The target was a flagellar hook-basal body protein from Massilia, possibly a single domain of it.

Target sequence: MDALTIAGIAMQNDMQRMDSISQNLANVMTPGYKRSIPVSRAFADLMGGAASGAAALHDTTAAQVLDTSAGTLRATSNPMDIAIEGNGYFEVATEQGTAYSRQGTLQVDPRGRLCNGDGRALIGLGGEIVIAPGPFSVEADGKVKQNGQTVGQLKVVQFSNPQGLLPMGNGLLAQGDATVSDHNVAARVRTGFLENSNVSSPQEMIRLTETLRHFETMIKVAQGYEDVFQKTVSKLGEF
Starting minibinder: MRRDRRDDDRRITRDIFREIMEQMLQKLVKRLADKGQYPFLLQILSIFEDHGRIGRFIARMFRKLRRRRRRRGRRRRHR

All structures and outcomes here were computed, not measured: each effect was inferred by comparing how a structure prediction model rated the interfaces, and whether any of these designs really binds is unknown.

In the Q37I variant, the binder was predicted to associate far less readily with the target than the parent, here the starting design. Q37 sat in the loop between the binder's first two helices, where its side chain hydrogen-bonded to the backbone of target A26 and packed against that residue. With I37 the model no longer placed the side chain with confidence. Isoleucine cannot form a side-chain hydrogen bond, which probably contributed to the loss. The parent kept Q37.

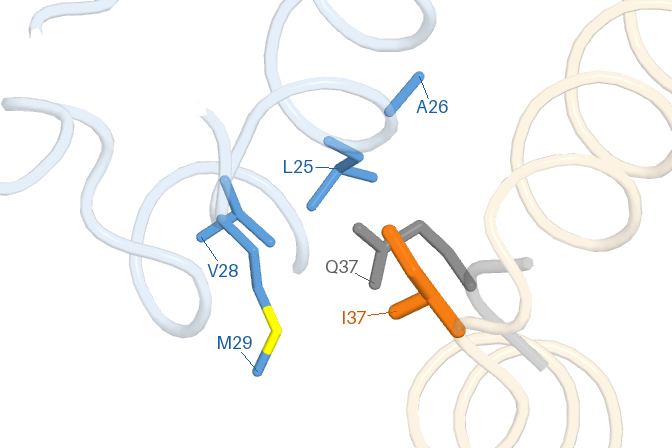
Close-up of Q37I, with the old side chain in gray, the new one in orange and target residues L25, A26, V28 and M29 in blue. Throughout, dashed lines are the polar contacts of just the one model drawn; a bond that most other predictions lack is treated as absent in the text.

The binder was next altered by L32Y, and its predicted grip on the target was greatly loosened. L32, near the end of helix 1, had packed on target L25 and A26, a small nonpolar patch. The position of Y32 could not be modelled reliably, so no replacement contacts can be described. The larger, partly polar tyrosine may have suited this patch poorly. L32 was retained.

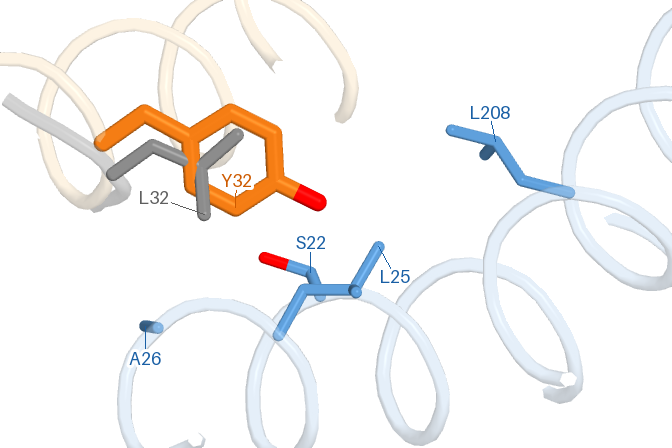
Close-up of L32Y, with target residues S22, L25, A26 and L208 shown.

With I58L made, binding to the target was predicted to be better. Residue 58 lay in helix 3 and had no lasting contact with the target, either as isoleucine or as leucine. The contacts therefore do not explain the gain. An indirect effect through the binder's own packing is possible, but nothing at the interface demonstrated it. The I58L variant became the parent.

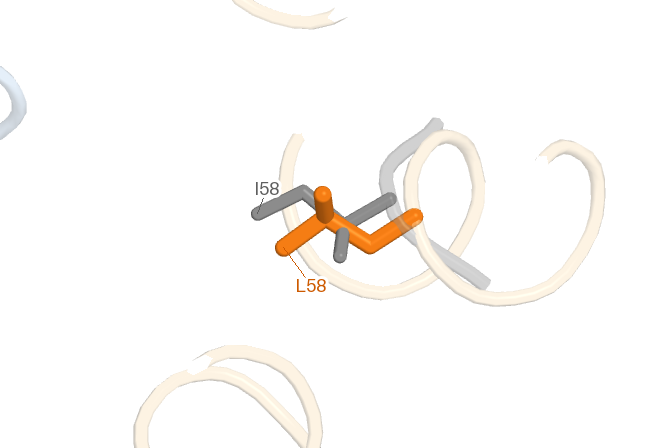
Close-up of I58L, where no target residue is close enough to be drawn.

F48Y was checked in silico and looked like a binder downgrade. In the parent, F48 in helix 2 packed on target T209 and L212. Y48 kept the contact with L212 but lost the one with T209. Tyrosine remains aromatic but adds a polar hydroxyl, which may have been unwelcome at this largely nonpolar contact. The parent, still carrying only I58L, was unchanged.

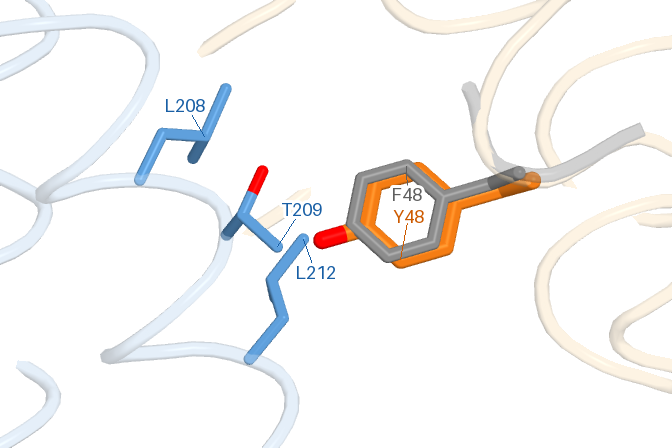
Close-up of F48Y, with target residues L208, T209 and L212 shown.

In the I54Q variant, the binder was predicted to associate far less readily with the target than the parent. I54, in helix 3, had packed on target E216. Q54 instead formed a hydrogen bond to the same glutamate. The new polar contact evidently did not compensate in the model, perhaps because the site depended on a nonpolar side chain. I54 was retained.

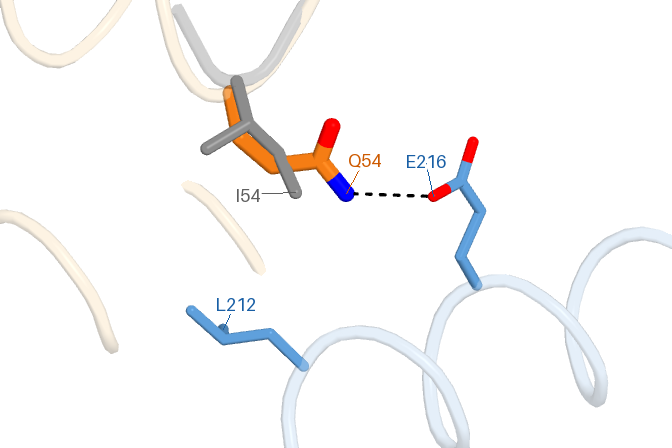
Close-up of I54Q, with target residues L212 and E216 shown.

The binder was altered by H51K, and its predicted grip on the target was kept about as it was. H51, in the loop between helices 2 and 3, only grazed target R213 and E216 in the parent. K51 made no lasting contact with either. So slight a contact probably had little to contribute, which would fit the near-neutral result. The substitution was not carried forward.

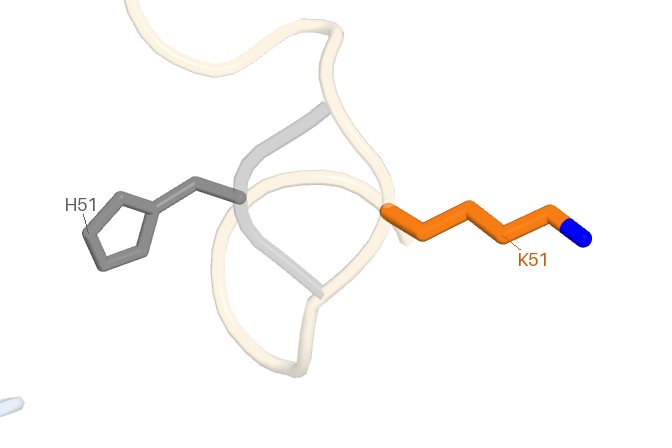
Close-up of H51K, with the old binder laid onto the new pose and no target residue close enough to be drawn.

With R10K made, binding to the target was predicted to be comparable. R10, towards the start of helix 1, had brushed against target E226 and Q230. K10 formed a salt bridge with D227 and packed on Q230. Both side chains are positively charged and faced an acidic stretch of the target, so one may have served about as well as the other. The parent kept R10.

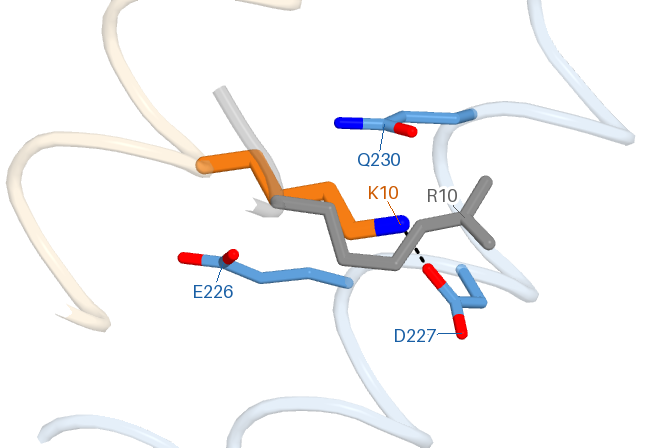
Close-up of R10K, with target residues E226, D227 and Q230 shown.

I44R was checked in silico and looked like a severe binder downgrade. I44, in helix 2, had packed on target M205 and L208, two nonpolar residues on a target helix. The model did not settle on a trustworthy placement for R44. A charged side chain is a poor match for such a greasy surface, a plausible reason for the drop. I44 stayed in the parent.

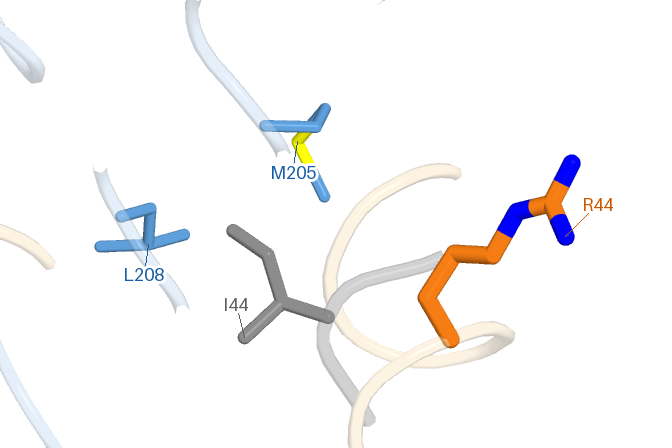
Close-up of I44R, with the variant laid onto the earlier design's pose and target residues M205 and L208 shown.

In the K35R variant, the binder was predicted to associate less readily with the target than the parent. K35, near the end of helix 1, had packed on target A26 and hydrogen-bonded to N170. R35 kept both contacts and added a hydrogen bond to T30. The contacts would not have suggested a loss, so the reason remains unclear. K35 was retained.

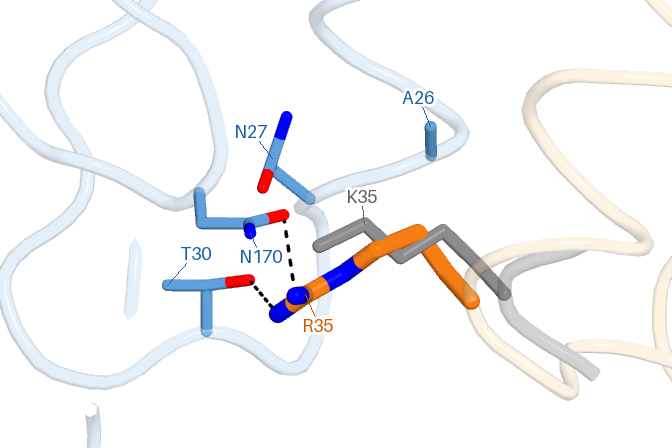
Close-up of K35R, with target residues A26, N27, T30 and N170 shown.

The binder was altered by I54N, and its predicted grip on the target was greatly loosened. As with glutamine at this position, N54 exchanged packing on target E216 for a hydrogen bond to it. Elsewhere, binder F48 lost its contact with T209, while M21 gained one with L212. The shared result for both amides is consistent with a need for a nonpolar side chain here. The parent again kept I54.

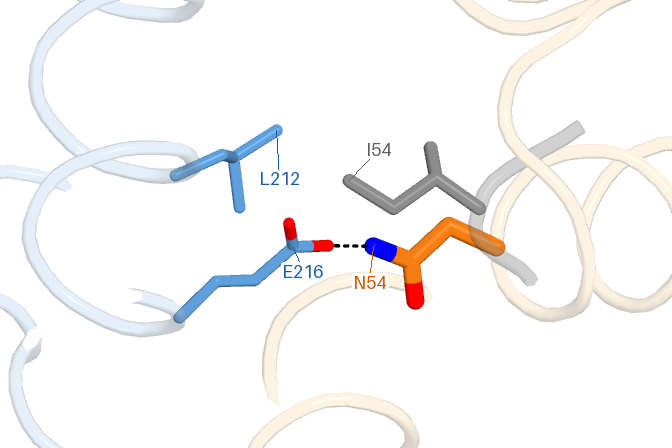
Close-up of I54N, with target residues L212 and E216 shown.

With R6Q made, binding to the target was predicted to be comparable. R6, near the start of helix 1, had no lasting contact with the target, and Q6 merely skimmed V233. Removing the positive charge therefore cost little in the model, as might be expected where the side chain had no steady partner. R6 stayed in the parent.

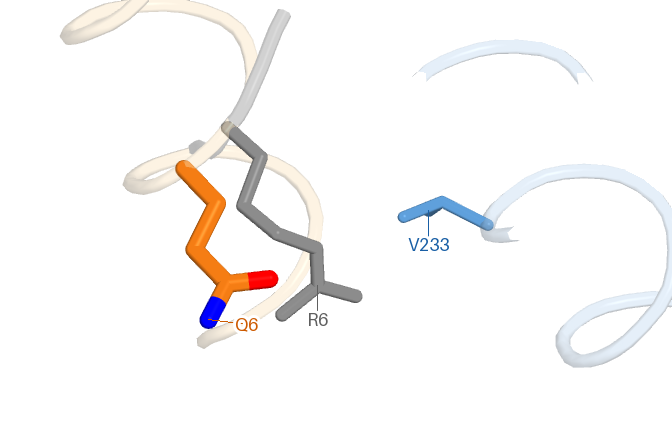
Close-up of R6Q, with the old binder laid onto the new pose and target residue V233 shown.

R31K was checked in silico and looked like a severe binder downgrade. R31, in helix 1, had formed a salt bridge with target D19, hydrogen bonds to the D19 backbone and to S22, and packing on S22 and Q23. K31 kept the salt bridge and the S22 packing and gained contact with A26, but lost both hydrogen bonds and the Q23 contact. Lysine preserves the charge but offers fewer hydrogen-bonding groups, a likely part of the cost. R31 was retained.

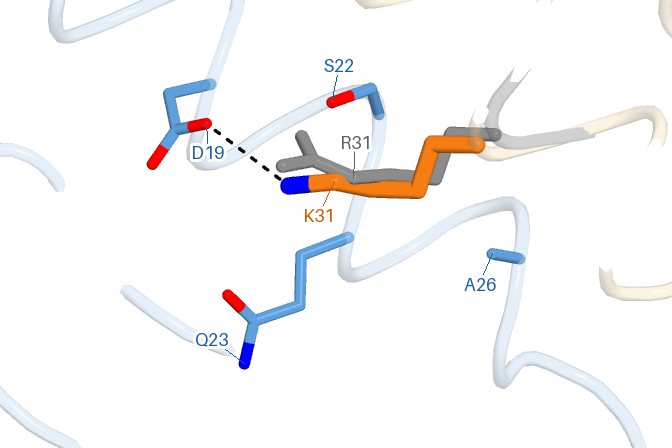
Close-up of R31K, with target residues D19, S22, Q23 and A26 shown.

In the F40L variant, the binder was predicted to associate more readily with the target than the parent. F40, at the start of helix 2, had packed on target L25, V28 and S201. L40 kept L25, gave up V28 and S201, and gained M205. Nearby, binder I47 now packed on M205 and F48 on L208. The smaller nonpolar side chain may have allowed this closer engagement of the target's nonpolar residues. The parent now carried I58L/F40L.

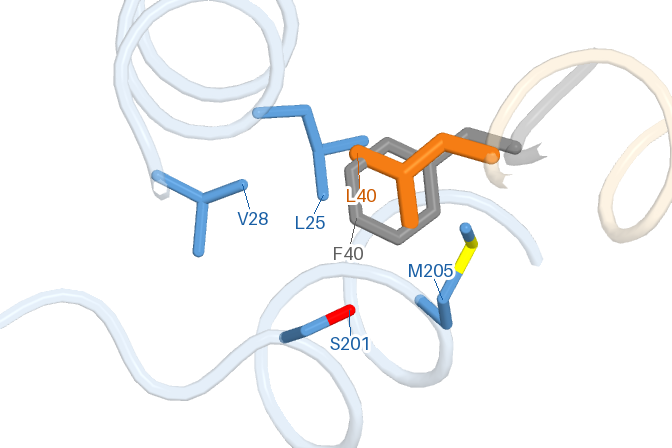
Close-up of F40L, with target residues L25, V28, S201 and M205 shown.

The binder was altered by L40H, and its predicted grip on the target was loosened. H40 kept the new parent's contacts with target L25 and M205, added packing on V28 and S201, and hydrogen-bonded to S201. At the same time, binder Q37 lost its hydrogen bond to the A26 backbone. That loss may have outweighed the added contacts, though the model does not separate the two. L40 was retained.

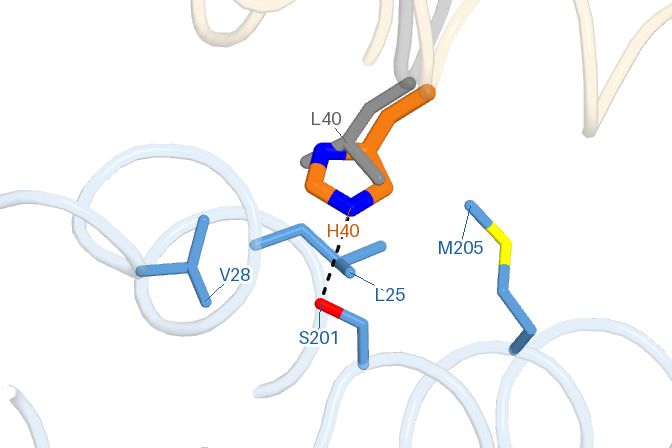
Close-up of L40H, with target residues L25, V28, S201 and M205 shown.

With Q37R made, binding to the target was predicted to be poorer. R37 preserved the hydrogen bond to the A26 backbone and the packing on A26, and it also reached M29. The listed contacts thus do not explain the decline; they show only that keeping this hydrogen bond was not sufficient. The parent kept Q37.

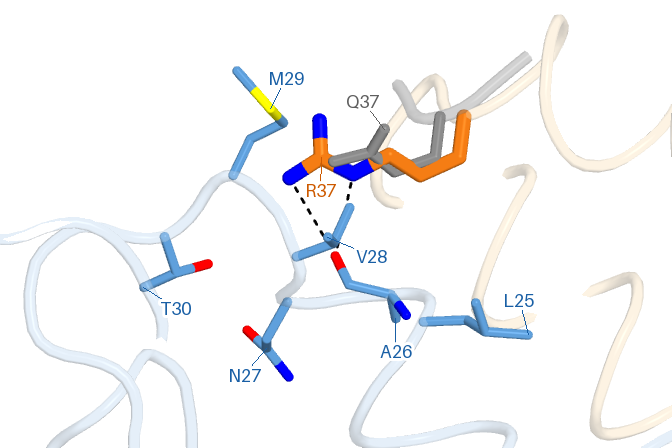
Close-up of Q37R, with target residues L25, A26, N27, V28, M29 and T30 shown.

The best design overall was therefore the I58L/F40L variant, predicted to bind far better than the starting design.

Final sequence: MRRDRRDDDRRITRDIFREIMEQMLQKLVKRLADKGQYPLLLQILSIFEDHGRIGRFLARMFRKLRRRRRRRGRRRRHR

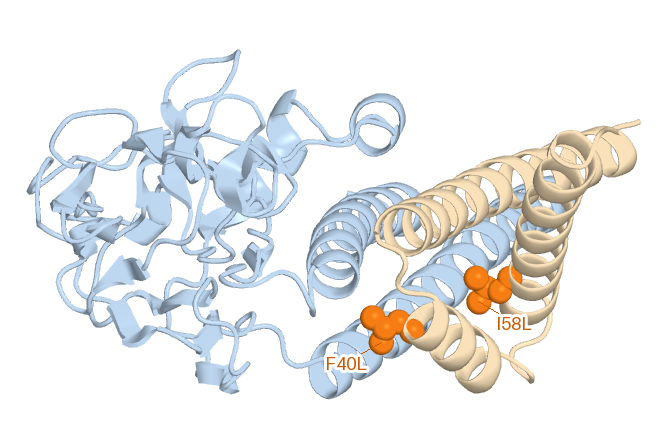
The whole final complex, with the target in pale blue, the binder in pale orange and the side chains that differ from the start as orange spheres.

For this target, the predictions favor a nonpolar core flanked by a few specific polar contacts. In helix 2, position 40 favored leucine over phenylalanine or histidine, position 44 needed a nonpolar side chain rather than arginine, and position 48 favored phenylalanine over tyrosine; together these residues faced L25, M205, L208, T209 and L212 of the target. Position 54 in helix 3 called for a nonpolar residue beside L212 and E216, and neither amide tried there was an adequate substitute. In helix 1, L32 suited the L25 and A26 patch better than tyrosine. F17, I20, M21, M24, L25 and L28 extended the modelled nonpolar contact along the target's helices, but none was varied, so their individual importance is unknown.

Among the polar positions, arginine at 31 was strongly favored for D19 and S22, and a positive charge alone was not enough. Glutamine at 37 was preferred beside A26, and lysine at 35 beside A26 and N170, although the contacts do not explain why arginine fared worse at either position. Positions 6, 10 and 51 tolerated the single change tried at each. Leucine at 58 helped without touching the target, for reasons still unresolved. The main things to avoid are polar or charged replacements within the nonpolar core, and the assumption that an extra contact or hydrogen bond will improve predicted binding.